Biochemist: The target is a DUF2442 domain-containing protein from Bacteroidales: MLQLVWVTDAQYMGGYKIAVTFNDGKSKTVDLESHLTGQVLSPLKDLDLFRTFKVTGWTIEWANGSDIAPEFLYNC

The starting antibody Fv, numbered sequentially along its heavy (H:) and light (L:) chains, is: VH: QVQLQQSGAEVKKPGSSVKVSCKASGGSINEYLTSWVRQAPGQGLEWMGGIILIIDFINYAQKFQGRVTITADESTSTAYMELSSLRSEDTAVYYCAQHDFVDFSRTYWGKGTLVTVSS VL: SYVLTQPPSASGTPGQRVAISCSGSNSKLRYYEVHWYQQLPGAAPKLLIYSNDKRPSGVPDRFSGSNSGTSASLAISRLQSEDEADYYCAAFKRSRGISVFGGGTKVTVL

This is the structural model for those sequences.
């Protein structure tokens, strides 16, 4: 049983959807639209900015410095 | 409860290298972010780099890129920091610290290793 | 490279409130988790505040932290003599596992 979850791959799927692969080999498509709230994440409603994500270290990060915890992506 | 045991003080000549060890007891090194932080006499804390062994992730501060190598050995629960091409300004106490990803309130520091670089 | 600025010193008398600022070189501090460390003379640093405003078990509730997105602050209410120490902020970039330390603030209890 894994105690730590991290992202190994992320692929843009249109809209606010990202196909995320985790360290346990599972993949899922996460729709982030309803979660792009607050000071840190609400700027990502701009799709040009949203599409800048990449895997850095162990989760995804956008060009403006926003990131999301891997356990959030895993459990949502 | 994790305890971090660091190797003993060292005196080094300029141009040489030093390798400091940090052994974790009471927990696995594999799932922690192990950071190396130094403090020159009378100065503040300076982050040098970190490793997460389980994901094969290593990142170094730009200032130390090319001179620092951070490794870990799961079988002995020991992390290492090696600093090469030593200069007098590398005289400092070198700390290891571990951060638990599951519970970020769990942060542990070693007692430090004094490295003195003198001719 | 990212720089964190702290006042070099702060002081108060017992019972007062002391606040220590931690300002980034730009307004991107909102994308970092700010941790605070207490370092007593001759000792290793100790975690005091994590993830901007949370206290680990065993840290008194008179210590509090905040991150406005442009600067962070550590407050010590009901100042006590044992609070005389150096205090460091650290900005932690979770996605990259990197830390940047402030220069430290020496707190003196008068």
């Amino acid at each position: 049983m894994l105690q730590l979850v991290w992202v190994t791959d992320a692929q843009y799927m249109g809209g606010y959807k990202i196909a995320v692969t985790f360290n346990d080999g599972k993949s899922k498509t996460v729709d982030l639209e309803s979660h792009l709230t607050g000071q840190v994440l609400s700027p990502l409603k701009d799709l040009d900015l949203f599409r800048t994500f990449k895997v850095t270290g162990w989760t995804i990060e956008w060009a403006n410095g926003s990131d999301i915890a891997p356990e959030f992506l895993y459990n949502c | 409860q994790v305890q971090l045991q660091q190797s003993g003080a060292e005196v080094k000549k300029p141009g040489s290298s030093v390798k400091v060890s940090c052994k974790a007891s009471g927990g696995s090194i594999n799932e922690y972010l192990t950071s190396w932080v130094r403090q020159a006499p009378g100065q503040g804390l300076e982050w040098m780099g970190g490793i997460i062994l389980i994901i094969d992730f290593i990142n170094y501060a730009q200032k130390f890129q090319g001179r620092v190598t951070i490794t870990a050995d799961e079988s002995t629960s020991t992390a290492y920091m090696e600093l090469s091409s030593l200069r007098s300004e590398d005289t400092a106490v070198y700390y290891c610290a571990q951060h638990d990803f599951v519970d970020f309130s769990r942060t542990y520091w070693g007692k430090g290793t004094l490295v003195t670089v003198s001719s | 490279s990212y720089v964190l600025t702290q006042p070099p010193s702060a002081s108060g008398t017992p019972g007062q409130r002391v606040a220590i600022s931690c300002s980034g070189s730009n307004s991107k501090l909102r994308y970092y988790e700010v941790h605070w460390y207490q370092q007593l003379p001759g000792a290793a640093p100790k975690l005091l505040i994590y993830s901007n405003d949370k206290r680990p078990s065993g840290v008194p509730d008179r210590f509090s932290g905040s991150n406005s997105g442009t600067s962070a602050s550590l407050a010590i209410s009901r100042l006590q003599s044992e609070d005389e120490a150096d205090y460091y902020c650290a900005a932690f970039k979770r996605s990259r596992g990197i830390s940047v330390f402030g220069g430290g603030t020496k707190v003196t209890v008068l």

Structural biologist: Every structure and binding outcome we discuss is computed rather than measured.

Biochemist: What happens with H:Ile55 to Leu and H:Phe101 to Val?

Structural biologist: Predicted binding is essentially unchanged, so the starting design remains our reference, the best so far. H:Leu55 still rests against target Trp6 and Trp58. The smaller H:Val101 keeps target Trp58 but loses Leu4, while L:Arg94 gains contact with target Trp58 and Ala69, perhaps compensating.

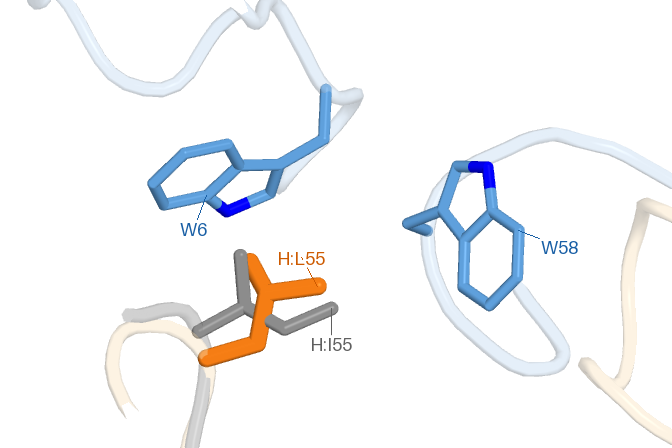
H:Ile55 to Leu beside target Trp6 and Trp58, with the old side chain gray, the new orange and target residues blue. Dashes in these pictures mark polar contacts in a single prediction; the description keeps to bonds found in a majority of the models.

Biochemist: And H:Ile55 to Leu with L:Tyr31 to Asn?

Structural biologist: This candidate is predicted to weaken binding. It has no reliable pose, so its contacts are unknown. In the reference, L:Tyr31 lies across target Val40, Asn64, Gly65 and Ser66. Since H:Leu55 is tolerated in the previous candidate, losing that broad ring is the likelier cause.

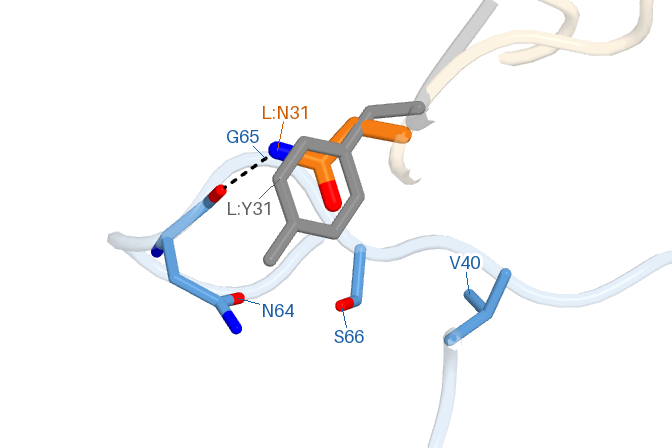
L:Tyr31 to Asn, with target Val40, Asn64, Gly65 and Ser66.

Biochemist: What about H:Phe57 to Leu, L:Arg30 to Phe and L:Gly97 to Asn?

Structural biologist: They leave predicted binding about level, and the reference stays. H:Leu57 keeps target Gly57 but loses Trp58, and L:Asn97 lacks glycine's faint contact with that tryptophan. However, L:Phe30 reaches target Val40 as well as Gln39, and new hydrogen bonds join L:Tyr31 to target Asn64 and the L:Arg94 backbone to target Trp58. Gains and losses may cancel.

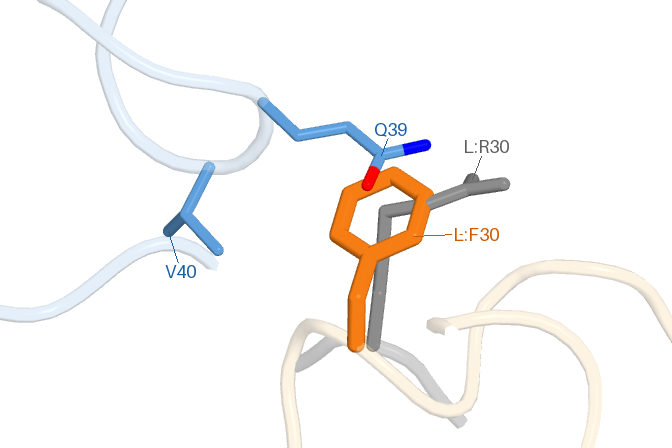
L:Arg30 to Phe, with target Gln39 and Val40.

Biochemist: How do H:Tyr32 to Asp, H:Ile54 to Val and H:Phe101 to Leu fare?

Structural biologist: Together they are predicted to strengthen binding, and this becomes the reference. The smaller hydrophobic side chains keep their partners: target Trp6 for H:Val54, and target Leu4 and Trp58 for H:Leu101. Position H:32 has no lasting contact either way. Elsewhere, those same two hydrogen bonds appear, and L:Lys93 forms a salt bridge with target Asp67. The light chain may be seating better, but no single mutation can take the credit.

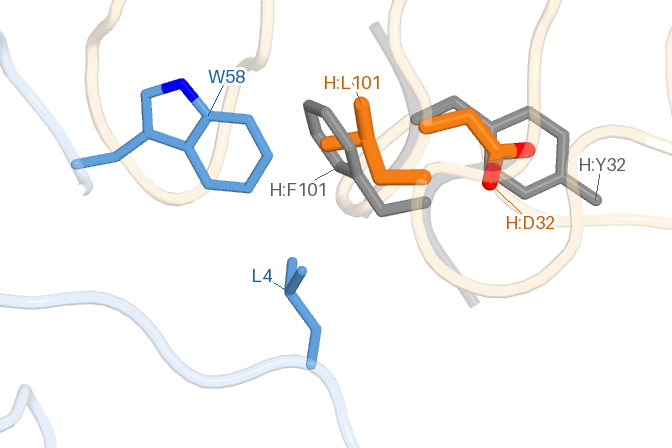
H:Phe101 to Leu and H:Tyr32 to Asp, with target Leu4 and Trp58.

Biochemist: What does H:Val102 to Leu do alone?

Structural biologist: It is predicted to strengthen binding and is carried forward. Valine touches target Leu2 and Leu4; leucine, one carbon longer, also reaches Gln3. Fuller coverage of this largely hydrophobic stretch seems to outweigh losing the salt bridge between L:Lys93 and target Asp67.

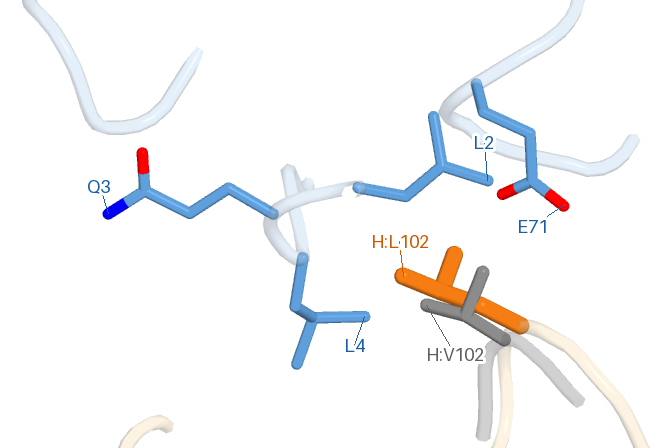
H:Val102 to Leu, with target Leu2, Gln3, Leu4 and Glu71.

Biochemist: And H:Leu102 to Met?

Structural biologist: Predicted binding weakens, so leucine stays. Methionine retains target Leu2 and Leu4 but trades Gln3 for Glu71. Branched leucine probably fits here better than a longer, more flexible chain extending toward a charged residue.

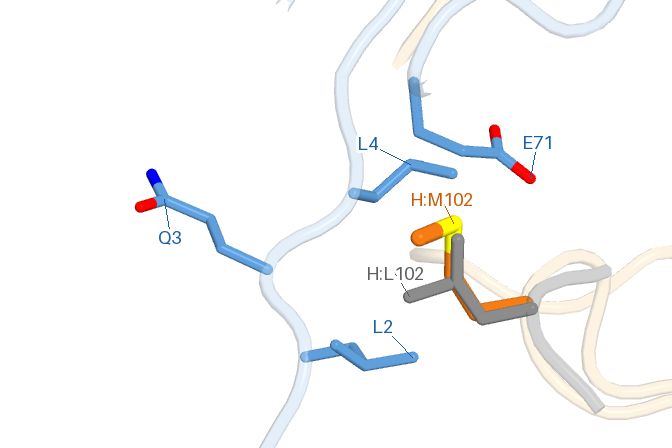
H:Leu102 to Met, with target Leu2, Gln3, Leu4 and Glu71.

Biochemist: What comes of H:Ile52 to Glu with L:Ser95 to Pro?

Structural biologist: The pair is predicted to weaken binding sharply, leaving no trustworthy pose. In the reference, H:Ile52 has no stable contact, whereas L:Ser95 makes backbone hydrogen bonds to target Thr56, Trp58 and Asp67, and side-chain ones to Glu61 and Asp67. Proline lacks both the amide hydrogen and the hydroxyl, so it plausibly dismantles this network, though the new charge at H:52 could also hurt.

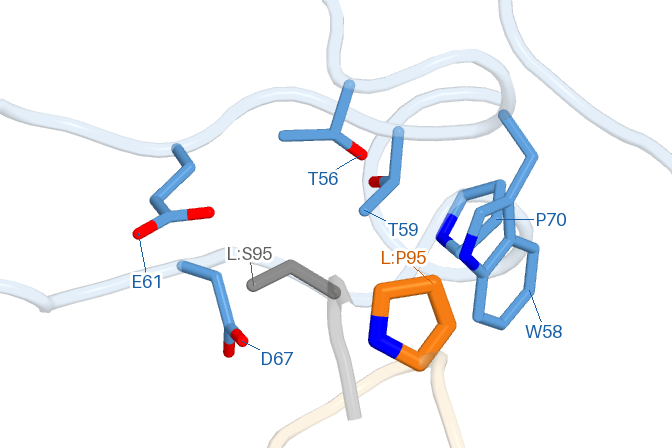
L:Ser95 to Pro laid onto the reference pose, with target residues including Thr56, Trp58, Glu61 and Asp67.

Biochemist: What about H:Val54 to Ile, H:Phe57 to Leu and H:Leu101 to Phe?

Structural biologist: This combination is predicted to weaken binding and is dropped. H:Ile54 still meets target Trp6, but H:Leu57 shifts from target Trp58 to Gly57, and H:Phe101 keeps target Trp58 while losing Leu4. H:Leu102 also loses target Leu2 and Gln3, and L:Ser95 its backbone bond to target Thr56. H:Phe101 does reach target Leu4 in the starting design, so its fit may depend on its neighbors.

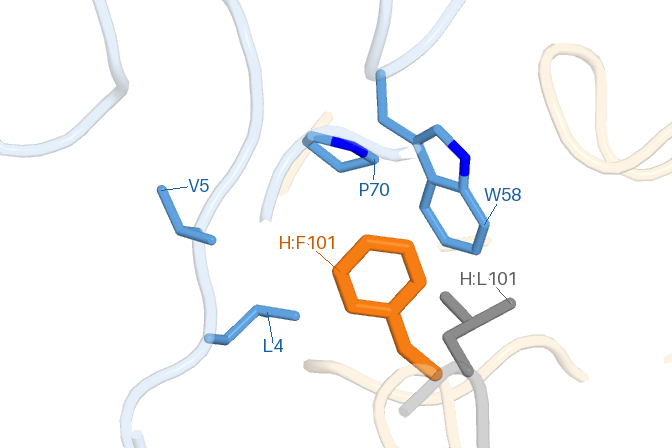
H:Leu101 to Phe, with target Leu4, Val5, Trp58 and Pro70.

Biochemist: How about H:Ile55 to Met and L:Phe92 to Trp?

Structural biologist: Binding is predicted to strengthen, and both join the reference. H:Met55 adds target Leu4 to Trp6 and Trp58, its length apparently letting it span this hydrophobic patch. L:Trp92 grazes target Trp58, where phenylalanine has no lasting contact. L:Lys93 and L:Arg94 both gain salt bridges with target Asp67, although L:Ser95 loses its backbone bond to target Trp58. Either mutation could be responsible.

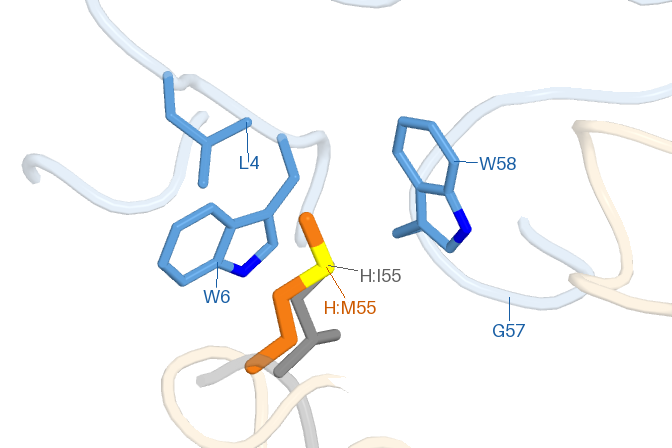
H:Ile55 to Met, with target Leu4, Trp6, Gly57 and Trp58.

Biochemist: And H:Phe57 to Asn?

Structural biologist: That is predicted to weaken binding, so the reference stands. The ring lies against target Gly57 and Trp58, while small, polar asparagine only brushes Gly57. L:Arg94 also loses its packing against target Asp67. The likely cost is nonpolar contact given up without replacement.

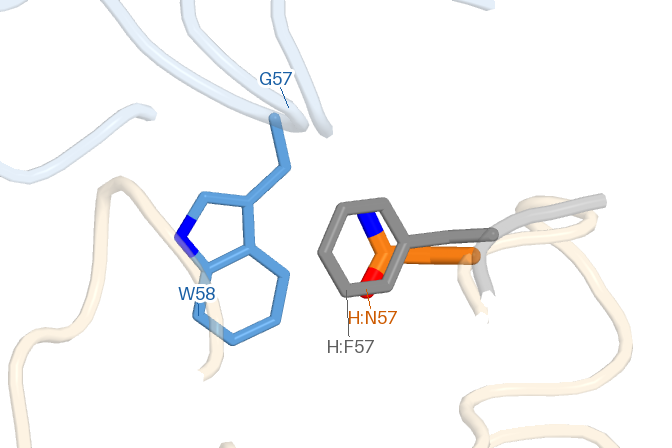
H:Phe57 to Asn, with target Gly57 and Trp58.

Biochemist: What follows from L:Lys93 to Tyr, L:Arg94 to Leu and L:Arg96 to Ile?

Structural biologist: Much weaker binding is predicted, with no dependable pose. In the reference, L:Lys93 and L:Arg94 pair with target Asp67, and L:Arg96 with target Glu61. Uncharged replacements cannot make these salt bridges, suggesting that this acidic surface needs positive partners, though the three contributions cannot be separated.

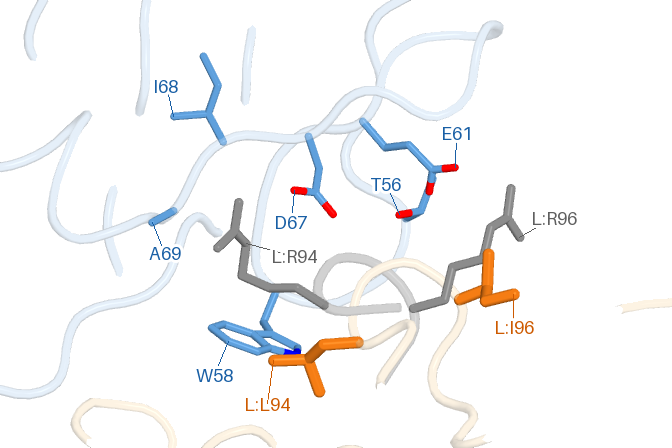
L:Arg94 to Leu and L:Arg96 to Ile laid onto the reference pose, with target residues including Trp58, Glu61 and Asp67.

Biochemist: What does L:Lys54 to Glu do?

Structural biologist: Predicted binding holds steady, and the mutation is not kept. Neither side chain makes sustained contact with the target, which probably explains why reversing the charge matters so little.

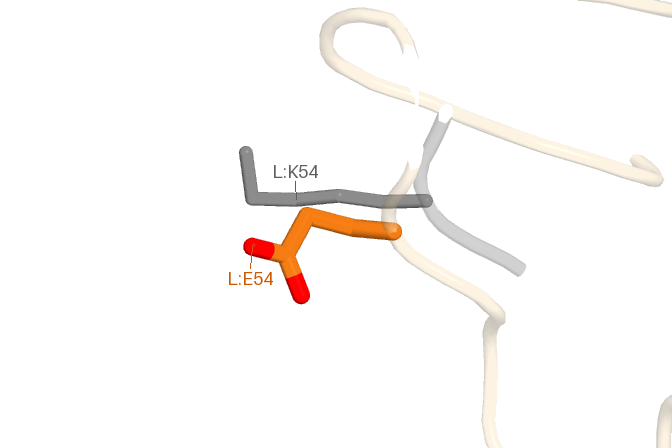
L:Lys54 to Glu, with no target residue near enough to draw.

Biochemist: And H:Phe57 to Asn, L:Glu33 to Asp and L:Gly97 to Ser?

Structural biologist: This candidate is predicted to strengthen binding and becomes the reference. H:Asn57 only skims target Gly57 and Trp58, but L:Ser97 hydrogen-bonds to that tryptophan, where glycine has no stable contact. Position L:33 makes no lasting contact before or after, and L:Arg96 ends up near the similarly charged target Lys54. Since H:Asn57 alone is unfavorable, the light-chain mutations apparently more than compensate. The serine's bond is a plausible reason, but it is not isolated.

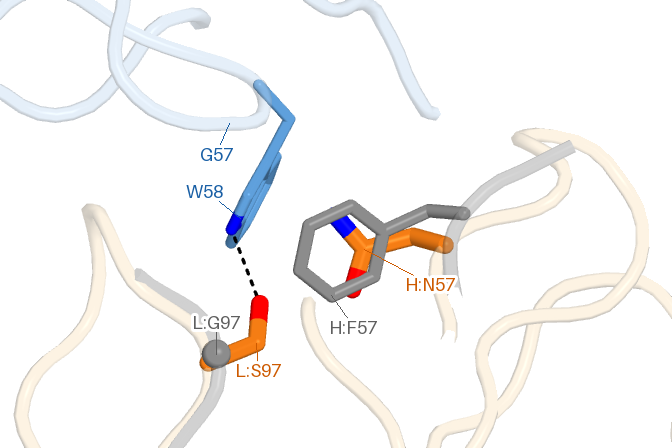
H:Phe57 to Asn and L:Gly97 to Ser, with target Gly57 and Trp58.

Biochemist: What about H:Glu31 to Ile, L:Arg30 to Ile and L:Tyr31 to Gly?

Structural biologist: They are predicted to weaken binding greatly. H:Ile31 scarcely reaches target Leu4, which the glutamate rests against. L:Ile30 touches target Ser66, giving up arginine's contact with Val40 and hydrogen bond to Gln39. L:Gly31 merely grazes target Gly65 and Asp67, losing the tyrosine's broad packing and bond to Asn64. Target Asp67 also loses its salt bridge with L:Lys93 and a hydrogen bond from L:Ser95, so the first light-chain loop may help position the third.

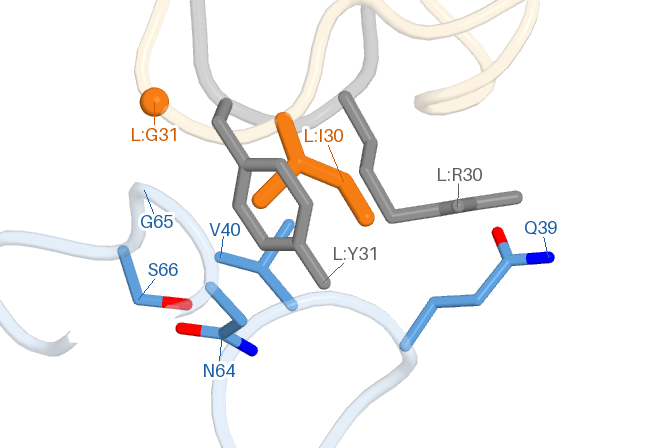
L:Tyr31 to Gly and L:Arg30 to Ile, with target Gln39, Val40, Asn64, Gly65 and Ser66.

Biochemist: How do H:Val54 to Leu, H:Leu102 to Asp and L:Arg30 to Tyr turn out?

Structural biologist: Predicted binding weakens severely, and no credible pose emerges. In the reference, H:Val54 meets target Trp6, L:Arg30 hydrogen-bonds to target Gln39, and H:Leu102 covers target Leu2, Gln3 and Leu4. Placing a carboxylate against those leucines is probably costly, though the other mutations may contribute.

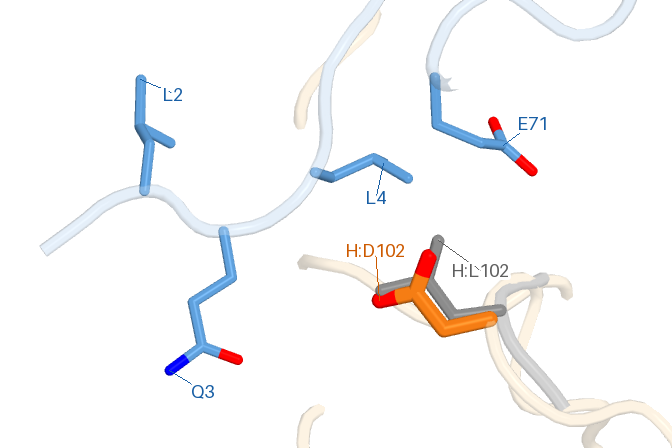
H:Leu102 to Asp, with target Leu2, Gln3, Leu4 and Glu71.

Biochemist: Which design is best overall?

Structural biologist: The current reference, predicted to bind far more strongly than the start, with a confidently modelled interface. It carries H:Asp32, H:Val54, H:Met55, H:Asn57, H:Leu101, H:Leu102, L:Asp33, L:Trp92 and L:Ser97: VH: QVQLQQSGAEVKKPGSSVKVSCKASGGSINEDLTSWVRQAPGQGLEWMGGIILVMDNINYAQKFQGRVTITADESTSTAYMELSSLRSEDTAVYYCAQHDLLDFSRTYWGKGTLVTVSS VL: SYVLTQPPSASGTPGQRVAISCSGSNSKLRYYDVHWYQQLPGAAPKLLIYSNDKRPSGVPDRFSGSNSGTSASLAISRLQSEDEADYYCAAWKRSRSISVFGGGTKVTVL

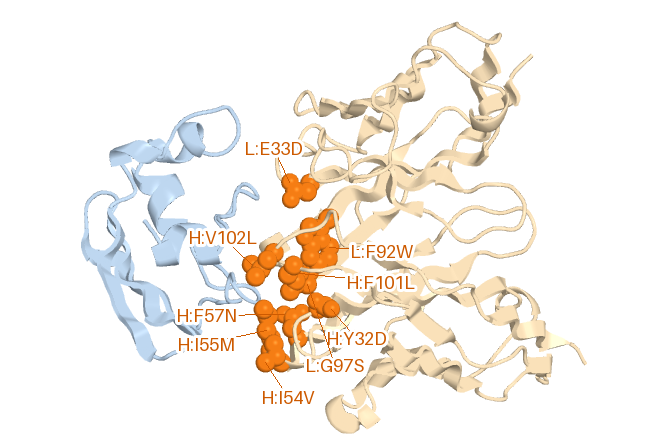
The final complex, with the target pale blue, the binder pale orange and side chains differing from the start as orange spheres.

Biochemist: So what does this target want from a binder?

Structural biologist: The predictions favor medium-sized hydrophobic side chains at H:54, H:55, H:101 and H:102, covering target Leu2, Leu4, Trp6 and Trp58. The clearest preference is leucine at H:102, over valine or methionine.

On the light chain, where the evidence comes from combined mutations, they favor positive charges at L:93, L:94 and L:96 around a hydrogen-bonding L:Ser95, facing target Glu61 and Asp67. They also favor L:Tyr31 across target Val40 and Asn64 through Ser66, with L:Arg30 bonding to target Gln39 and L:Ser97 to target Trp58.

They argue against proline at L:95, stripping that loop's positive charges, small residues at L:31, an acid at H:102, and removing the H:57 ring without compensating changes.